User: How can a small helical binder grip a surface made largely of loops and strands, where greasy side chains sit among charges and exposed backbone? The target is a SPOR domain-containing protein from Bacteroidota.

Target sequence: MAKIAVKTYKEAVEATPDVKNCFQAGLSGLGTNSTKVNAVNTRLFNGSVNIDLCTATKYANENRWDYSFGYNDKAYFIEVHPANTSEVDVVIKKLQWLKNWLSSQAPELNKIKAQTPYYWIQSGKGAILPGSNQARKVAQAGIKPMPSLRLS

Starting binder: SKARELLEEMKRYLKEYKDKMSPDDLKEMKNWIAYFAYWEGTPDMPEFLSQMKMFLDEVKAKVAAQ

Folding the sequences together gives this model.
Amino acid sequence: MAKIAVKTYKEAVEATPDVKNCFQAGLSGLGTNSTKVNAVNTRLFNGSVNIDLCTATKYANENRWDYSFGYNDKAYFIEVHPANTSEVDVVIKKLQWLKNWLSSQAPELNKIKAQTPYYWIQSGKGAILPGSNQARKVAQAGIKPMPSLRLS
Amino acid sequence: SKARELLEEMKRYLKEYKDKMSPDDLKEMKNWIAYFAYWEGTPDMPEFLSQMKMFLDEVKAKVAAQ
Repeated sequence: MAKIAVKTYKEAVEATPDVKNCFQAGLSGLGTNSTKVNAVNTRLFNGSVNIDLCTATKYANENRWDYSFGYNDKAYFIEVHPANTSEVDVVIKKLQWLKNWLSSQAPELNKIKAQTPYYWIQSGKGAILPGSNQARKVAQAGIKPMPSLRLS
Repeated sequence: SKARELLEEMKRYLKEYKDKMSPDDLKEMKNWIAYFAYWEGTPDMPEFLSQMKMFLDEVKAKVAAQ
């Protein structure tokens, strides 16, 4: 049986030149947004990275993603962003940046991503997207807003 | 469907217990209800439902403890 070499979350961050010096314990990399991420077993959090801040110099004019964190040694990627209709295209561009960055610059993080690894977490006042056309655009975007994250 | 049953359960709970919920929980429950349509019919719907149910159960426990 072939061995699969799988890194821990911390090892995968340390193997990623763009973010290796930005590893933070627990959810500390999310700053005040750490309250938007909850879990049944908080001991399973493996650390976190503020991707946006850590990559800002190298990727200054790009649609950088906000955060990553590890849970049960799987990588999760969250964007904290207003959830109104006008922001859908912004979050789609950020997700495209993230997927390209993972494949080209962060392959070890990409290898350990969770089954459902990408989340858009609502920020600000509750924004209700009007009409079925807006709902269709969000449904087709490959990413949808949630009020908060609760991991089991 | 089980998804729609959870949605209707949450709507009924909101209507009945809104005055017993914290402002933050009330706002979040309204948002879970509003975002349901975005997730319905997508491959990630089971994960959304799991988290939606965990939120509802947390609120019920808080209200029951008052």

Expert: It has to cover nonpolar patches while giving partners to the polar groups it buries. Every structure and binding effect here is a computed prediction, not a measurement. The residues we discuss above position 100 are the target's; the rest are the binder's. Each mutant is compared with the parent, the best design so far.

User: On the second helix, Asn31 hydrogen-bonds to Gln122 and touches Pro147, while Tyr38 lies against Ala135 and Pro145. Does p.Asn31Leu/p.Tyr38Leu make it bind better?

Expert: Yes, predicted binding goes up, and this becomes the parent. Leu31 trades the hydrogen bond for packing against Gln122, keeping Pro147; Leu38 touches Ala135, Lys144 and Pro145. Leucine plausibly suits these largely nonpolar surfaces, though neither edit is isolated.

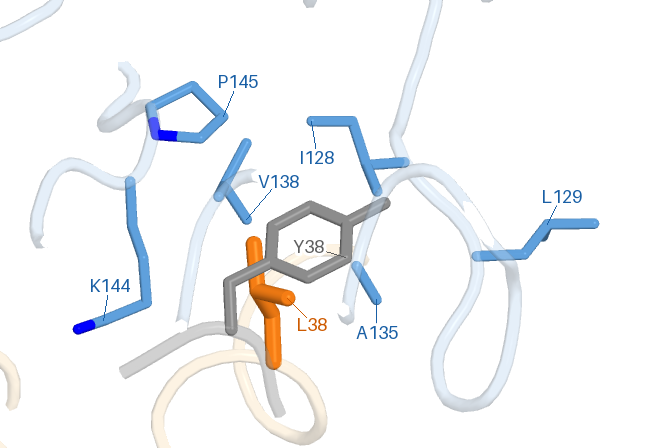
Binder p.Tyr38Leu near Ala135, Lys144 and Pro145, with the old side chain gray, the new one orange and target residues blue. Dashes in these pictures mark polar contacts in a single prediction; the text goes by what most predictions agree on, which may be fewer bonds.

User: Trp32 covers Met146 and Pro147; Glu58, on the third helix, forms a salt bridge with Arg150. Any binding penalty from p.Trp32Phe/p.Glu58Leu?

Expert: Yes, a predicted penalty. Phe32 keeps only Pro147, Leu58 hardly reaches Arg150, and Glu28 also loses its bridge to that arginine. Leaving the charge unpaired is a likely cost.

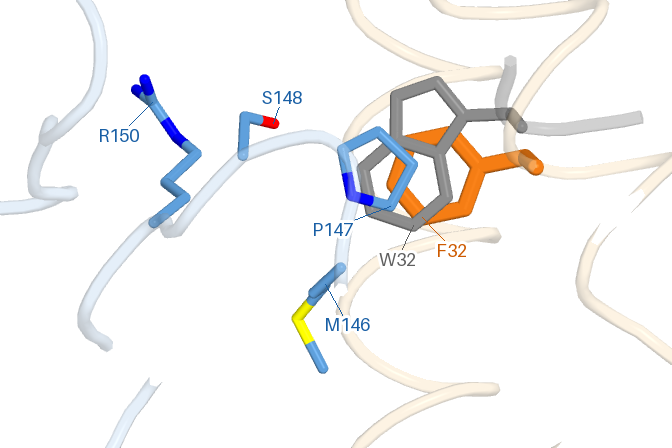
p.Trp32Phe beside Met146 and Pro147.

User: Leu38 meets Ala135, Lys144 and Pro145, Glu47 grazes Tyr119 and Arg150, and Phe55 rests on Arg150. Is p.Leu38Asp/p.Glu47Asn/p.Phe55Tyr an improvement or a regression?

Expert: A predicted regression. Asn47 hydrogen-bonds to Tyr119 and Tyr55 stays on Arg150, but Asp38 merely brushes Lys144. A short carboxylate probably cannot replace leucine's nonpolar packing.

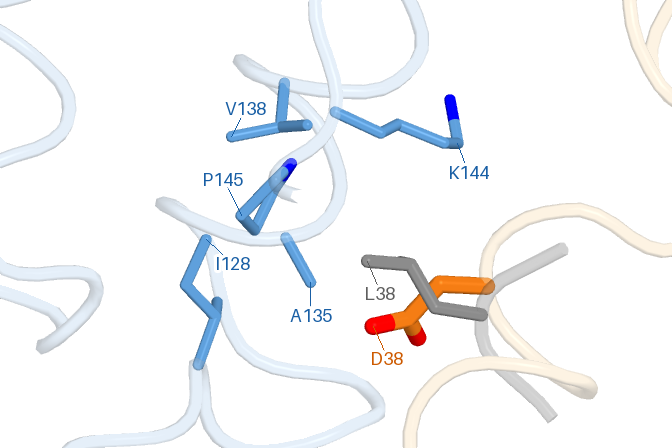
p.Leu38Asp near Ala135, Lys144 and Pro145.

User: Glu28 touches Pro147, hydrogen-bonds to Ser148 and pairs with Arg150; Trp32 covers Met146 and Pro147. Does p.Glu28Ile/p.Trp32Leu tighten or loosen the modelled complex?

Expert: It loosens it greatly, leaving no reliable placement. Isoleucine can make neither of glutamate's polar bonds, and leucine offers less surface than tryptophan; either could matter.

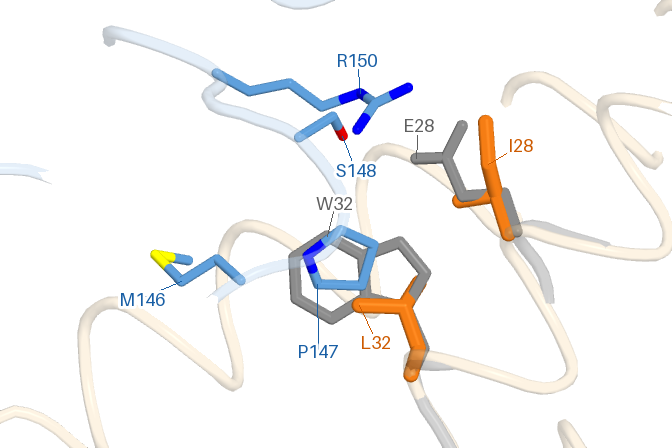
p.Glu28Ile/p.Trp32Leu overlaid on the parent's pose, by Met146, Pro147, Ser148 and Arg150.

User: Lys27 skims Gly124, while Glu28 and Glu58 both pair with Arg150. Does p.Lys27Asn/p.Glu28Leu/p.Glu58Trp improve binding?

Expert: No, it is predicted to bind far worse, with its position uncertain. Removing both of the arginine's acidic partners is a plausible cause.

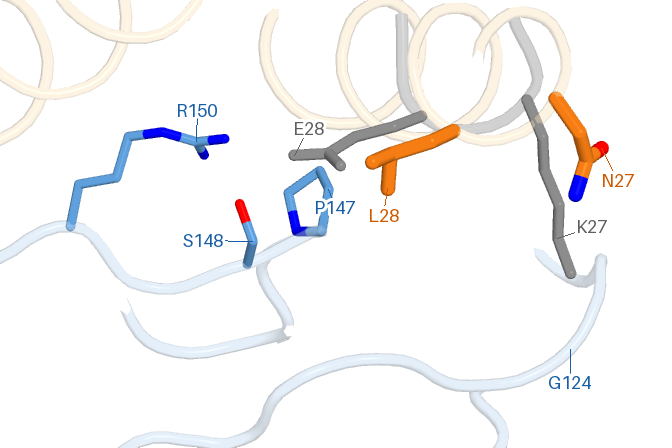
p.Lys27Asn/p.Glu28Leu overlaid on the parent's pose, near Gly124, Ser148 and Arg150.

User: Leu38 sits against Ala135, Lys144 and Pro145. Gln51 touches Met146, Leu149 and Arg150, hydrogen-bonding to the arginine's backbone. Any penalty from p.Leu38Ile/p.Gln51Leu?

Expert: Yes, a large predicted penalty, and no trustworthy arrangement emerges. Leucine cannot make that backbone bond, and isoleucine's earlier branching may fit poorly.

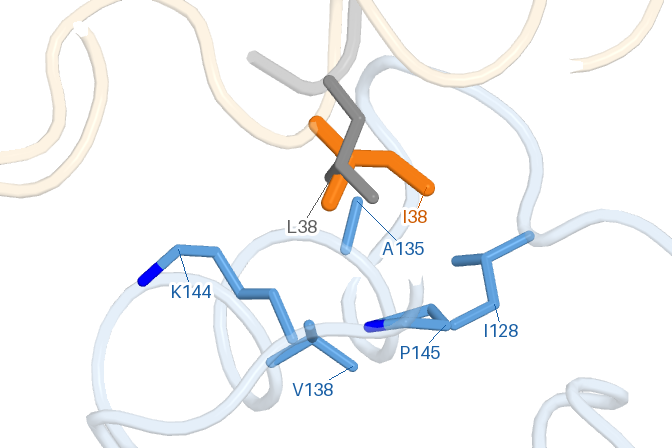
p.Leu38Ile near Ala135, Val138 and Pro145.

User: Phe48 now only grazes Met146, and Phe55 lies against Arg150. Is p.Phe48Ala/p.Phe55Glu an improvement or a regression?

Expert: A severe predicted regression, without a dependable pose. Another acid near Arg150 sounds attractive, but losing both rings may strip away interface packing or support for the binder's fold.

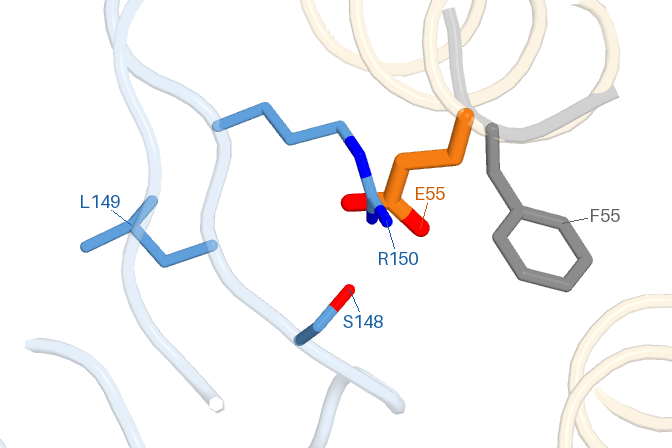
p.Phe55Glu overlaid on the parent's pose, beside Ser148, Leu149 and Arg150.

User: Asp24 has no lasting target contact. Trp39 touches Lys144 and Met146 and hydrogen-bonds to the Pro145 backbone. Does p.Asp24Lys/p.Trp39Tyr tighten or loosen the complex?

Expert: It tightens the modelled complex and becomes the parent. Tyr39 hydrogen-bonds to the backbone of both Lys144 and Pro145, and Tyr35 gains a bond to the Ile128 backbone. Those bonds may explain the gain, although Lys24, still without steady contact, could contribute indirectly.

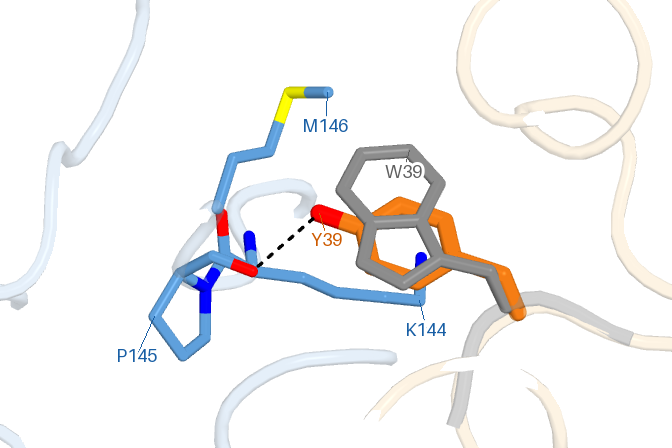
p.Trp39Tyr beside Lys144, Pro145 and Met146.

User: Glu28 bonds to Ser148 and Arg150, and Phe55 leans on that arginine. Does p.Glu28Leu/p.Phe55Tyr give better binding?

Expert: No, predicted binding falls sharply. Leu28 retains Pro147 but neither polar bond, Tyr55 leaves Arg150 and just brushes Ser148, and Tyr35 loses its Ile128 bond. Nonpolar contact at 28 seems a poor substitute for glutamate's bonds.

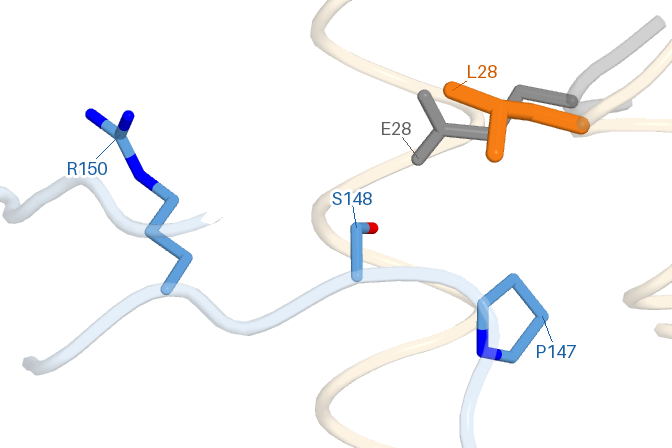
p.Glu28Leu beside Pro147, Ser148 and Arg150.

User: Glu28 holds Ser148 and Arg150, while Tyr39 holds the Lys144 and Pro145 backbone. Any penalty from p.Glu28Leu/p.Tyr39Val?

Expert: Yes, a heavy predicted penalty, with no clear docking position. Neither new side chain can hydrogen-bond, so the second helix probably loses anchors at both ends.

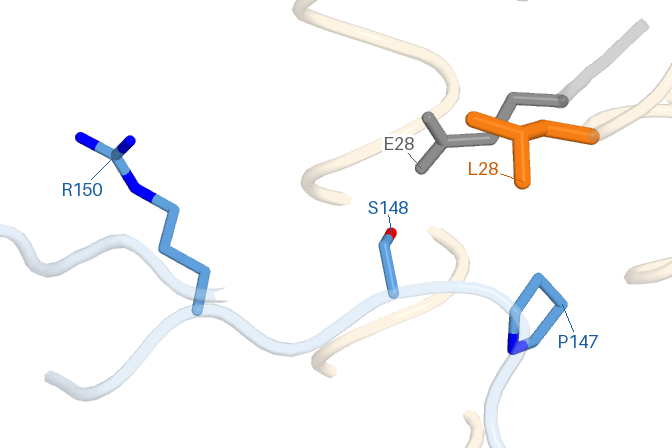
p.Glu28Leu with Pro147, Ser148 and Arg150.

User: Ala34 hardly reaches Ala127, and Asp44 forms a salt bridge with Lys144. Is p.Ala34Val/p.Asp44Glu an improvement or a regression?

Expert: Neither; it is predicted to perform on par, so the parent stays. Val34 remains marginal and Glu44 keeps the bridge, suggesting that either acid can reach the flexible lysine.

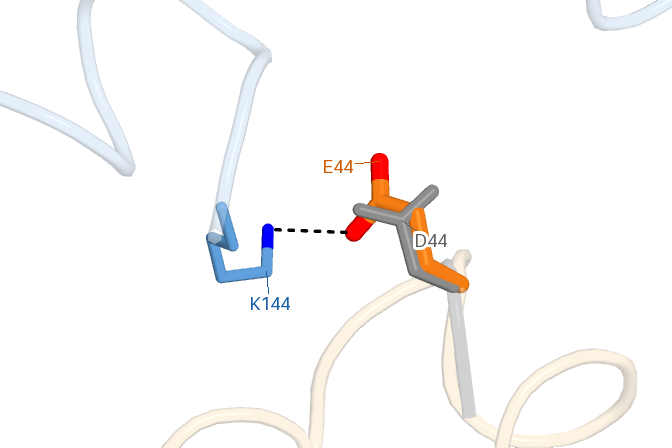
p.Asp44Glu beside Lys144.

User: Tyr35 hydrogen-bonds to Gln122 and the Ile128 backbone; Leu38 now touches Ile128, Ala135 and Lys144. Does p.Tyr35Phe/p.Leu38Phe tighten or loosen the complex?

Expert: It loosens the modelled complex considerably. Phe35 still packs widely but makes neither bond, Phe38 touches Ala135 and Pro145, and Tyr39 loses its Lys144 backbone bond. The missing hydroxyl and the added bulk are both suspects.

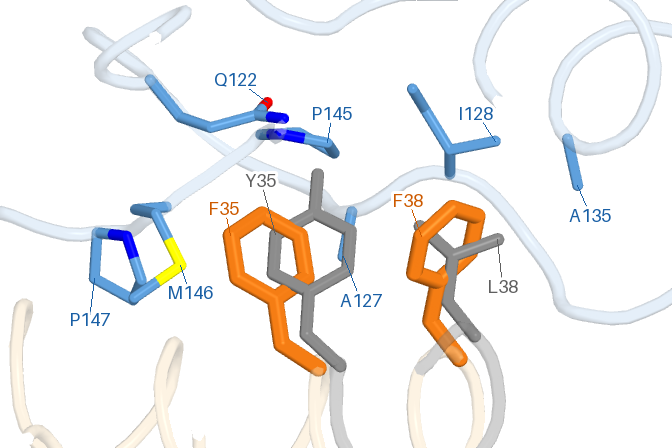
p.Tyr35Phe/p.Leu38Phe among Gln122, Ile128, Ala135 and Pro145.

User: Trp32 covers Met146 and Pro147, and Glu47 now packs against and hydrogen-bonds to Tyr119. Does p.Trp32Met/p.Glu47Asn help binding?

Expert: No, predicted binding stays about the same, and the parent stands. Met32 keeps Pro147, Asn47 keeps the hydrogen bond, and Lys27 gains one to the Gly124 backbone. Apparently the contact from 32 to Met146 is dispensable here.

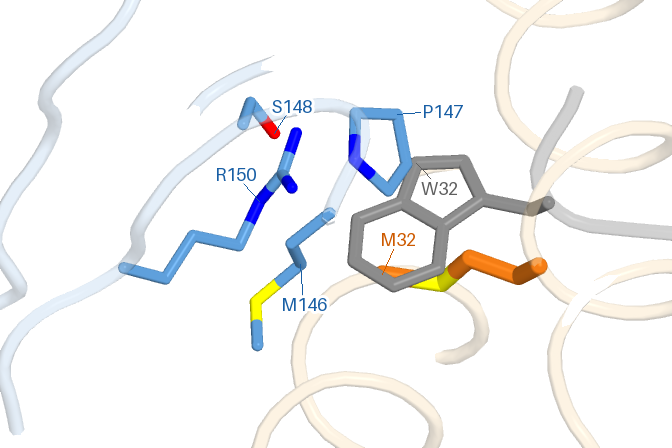
p.Trp32Met beside Met146 and Pro147.

User: Leu38 contacts Ile128, Ala135 and Lys144, and Met54 rests against Arg150. Any penalty from p.Leu38Met/p.Met54Ile?

Expert: Yes, a large predicted penalty. Yet Met38 keeps those contacts and adds Val138 and Pro145, while Ile54 still meets Arg150. The contacts don't explain this loss.

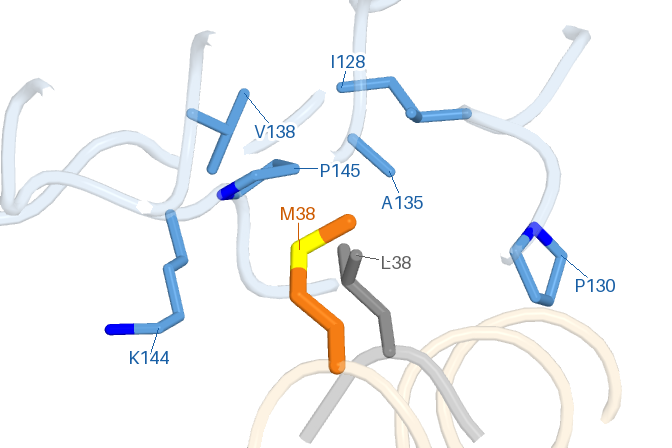
p.Leu38Met among Ile128, Ala135, Val138, Lys144 and Pro145.

User: Leu31 touches Pro147, Tyr35 bonds to Gln122 and Ile128, and Thr42, in a loop, touches Lys144. Is p.Leu31Ile/p.Tyr35Phe/p.Thr42Asp an improvement or a regression?

Expert: A predicted regression. Ile31 meets Gln122 and Pro147, and Asp42 gains a bridge to Lys144 as Asp44 loses its own. Phe35 again lacks both hydrogen bonds, which strengthens the case for the hydroxyl.

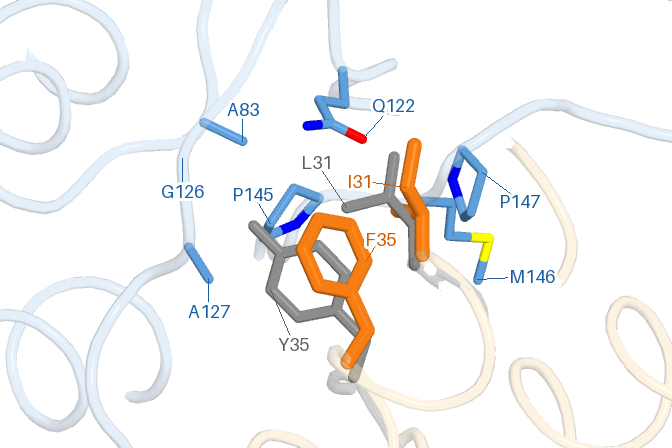
p.Leu31Ile/p.Tyr35Phe near Gln122, Ala127, Pro145 and Pro147.

User: Glu28 bonds to Ser148 and Arg150, Tyr39 to the Lys144 and Pro145 backbone, and Gln51 to the Arg150 backbone. Does p.Glu28Ser/p.Tyr39Arg/p.Gln51Leu tighten or loosen the complex?

Expert: It loosens the modelled complex drastically, and the placement is unreliable. Serine is short and uncharged, arginine brings positive charge near Lys144, and leucine has no polar group; any of these could contribute.

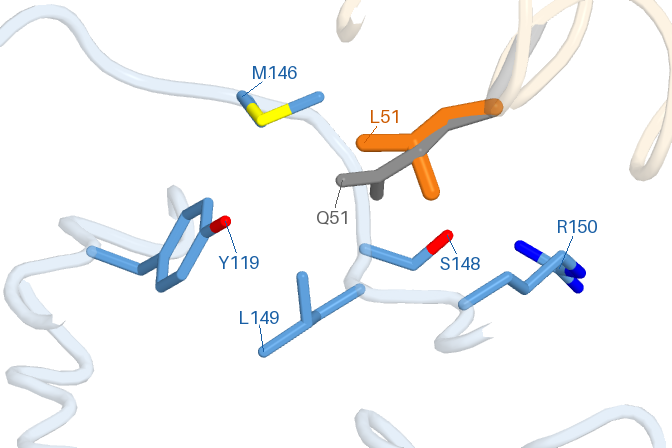
p.Gln51Leu overlaid on the parent's pose, near Met146, Leu149 and Arg150.

User: Leu31 lies on Pro147, and Gln51 fits against Met146, Leu149 and Arg150 with its backbone bond. Does p.Leu31Gly/p.Gln51Lys improve binding?

Expert: No, it is predicted to bind much worse, with no convincing pose. Glycine removes packing and tends to destabilize helices, while lysine may be repelled by Arg150.

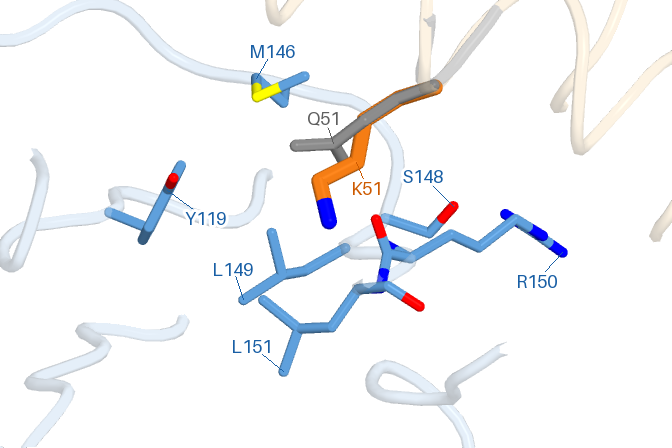
p.Gln51Lys overlaid on the parent's pose, near Met146, Leu149 and Arg150.

User: Leu14, on the first helix, has no steady target contact, Lys27 skims Lys125, and Glu47 hydrogen-bonds to Tyr119. Any penalty from p.Leu14Met/p.Lys27Gln/p.Glu47Asp?

Expert: None; it's a predicted bonus, and this becomes the parent. Gln27 settles against Lys125, Asp47 keeps the Tyr119 bond, and Met14 stays off the interface. Removing a positive charge beside Lys125 may help, but the edits share the credit.

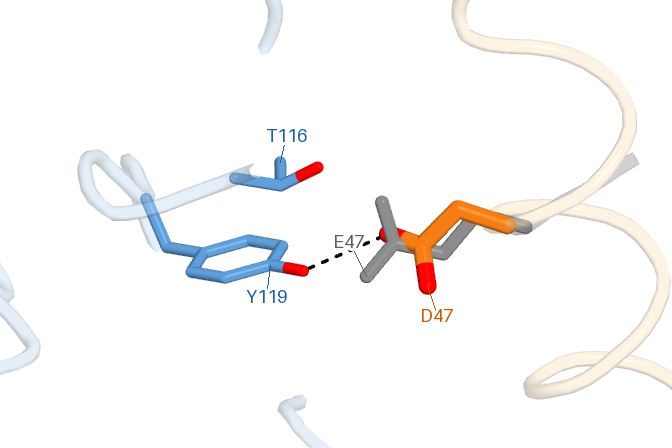
p.Glu47Asp near Thr116 and Tyr119.

User: Leu38 now touches Ala135, Val138, Lys144 and Pro145; Glu58 packs against Arg150 and pairs with it. Is p.Leu38Ile/p.Glu58Asp an improvement or a regression?

Expert: A predicted regression. Ile38 reaches only Ile128 and Lys144, and Asp58 keeps the bridge but loses the packing. Shape and reach seem to matter even when the chemistry is conserved.

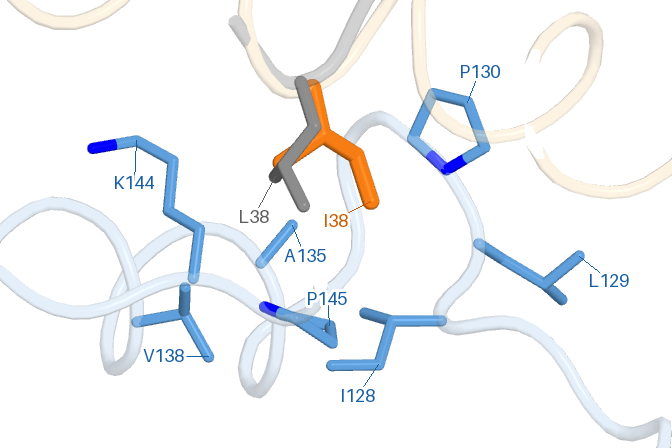
p.Leu38Ile among Ile128, Ala135, Val138, Lys144 and Pro145.

User: Which design comes out best?

Expert: The one carrying p.Leu14Met/p.Asp24Lys/p.Lys27Gln/p.Asn31Leu/p.Tyr38Leu/p.Trp39Tyr/p.Glu47Asp. It is predicted to bind far better than the start, with a confidently modelled interface.

Final binder: SKARELLEEMKRYMKEYKDKMSPKDLQEMKLWIAYFALYEGTPDMPDFLSQMKMFLDEVKAKVAAQ

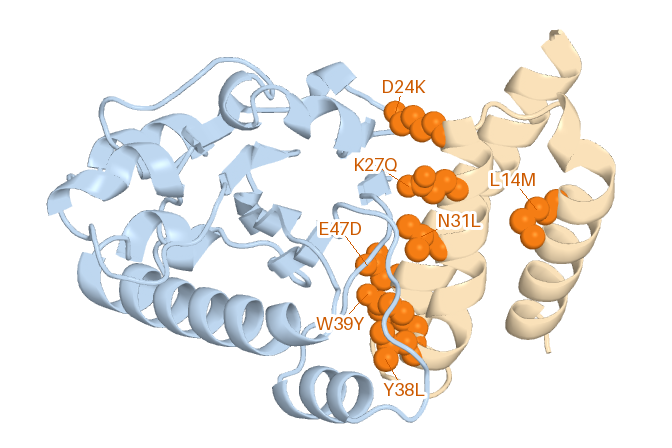
The whole final complex, with the target pale blue, the binder pale orange and side chains that differ from the start as orange spheres.

User: So what does this target want from a binder?

Expert: The predictions favor a grip along the stretch from Lys144 to Arg150, though edits come in groups, so each position's role is inferred. Around Arg150, they favor glutamates at 28 and 58, a neutral glutamine at 51 to bond with the backbone, and packing from Met54 and Phe55. Tyrosines at 35 and 39 combine packing with hydrogen bonds, the former to Gln122 and Ile128, the latter to Lys144 and Pro145. Leucine suits 31, over Pro147, and 38, against Ala135 and Pro145.

There is more freedom elsewhere: tryptophan or methionine at 32, either acid at 44 facing Lys144, a hydrogen-bonding partner for Tyr119 at 47, and perhaps a neutral residue at 27 beside Lys125. The predictions argue against trading polar anchors for greasy side chains, putting positive charge by Arg150, or changing the shape of Leu38, even when the replacement touches more of the target.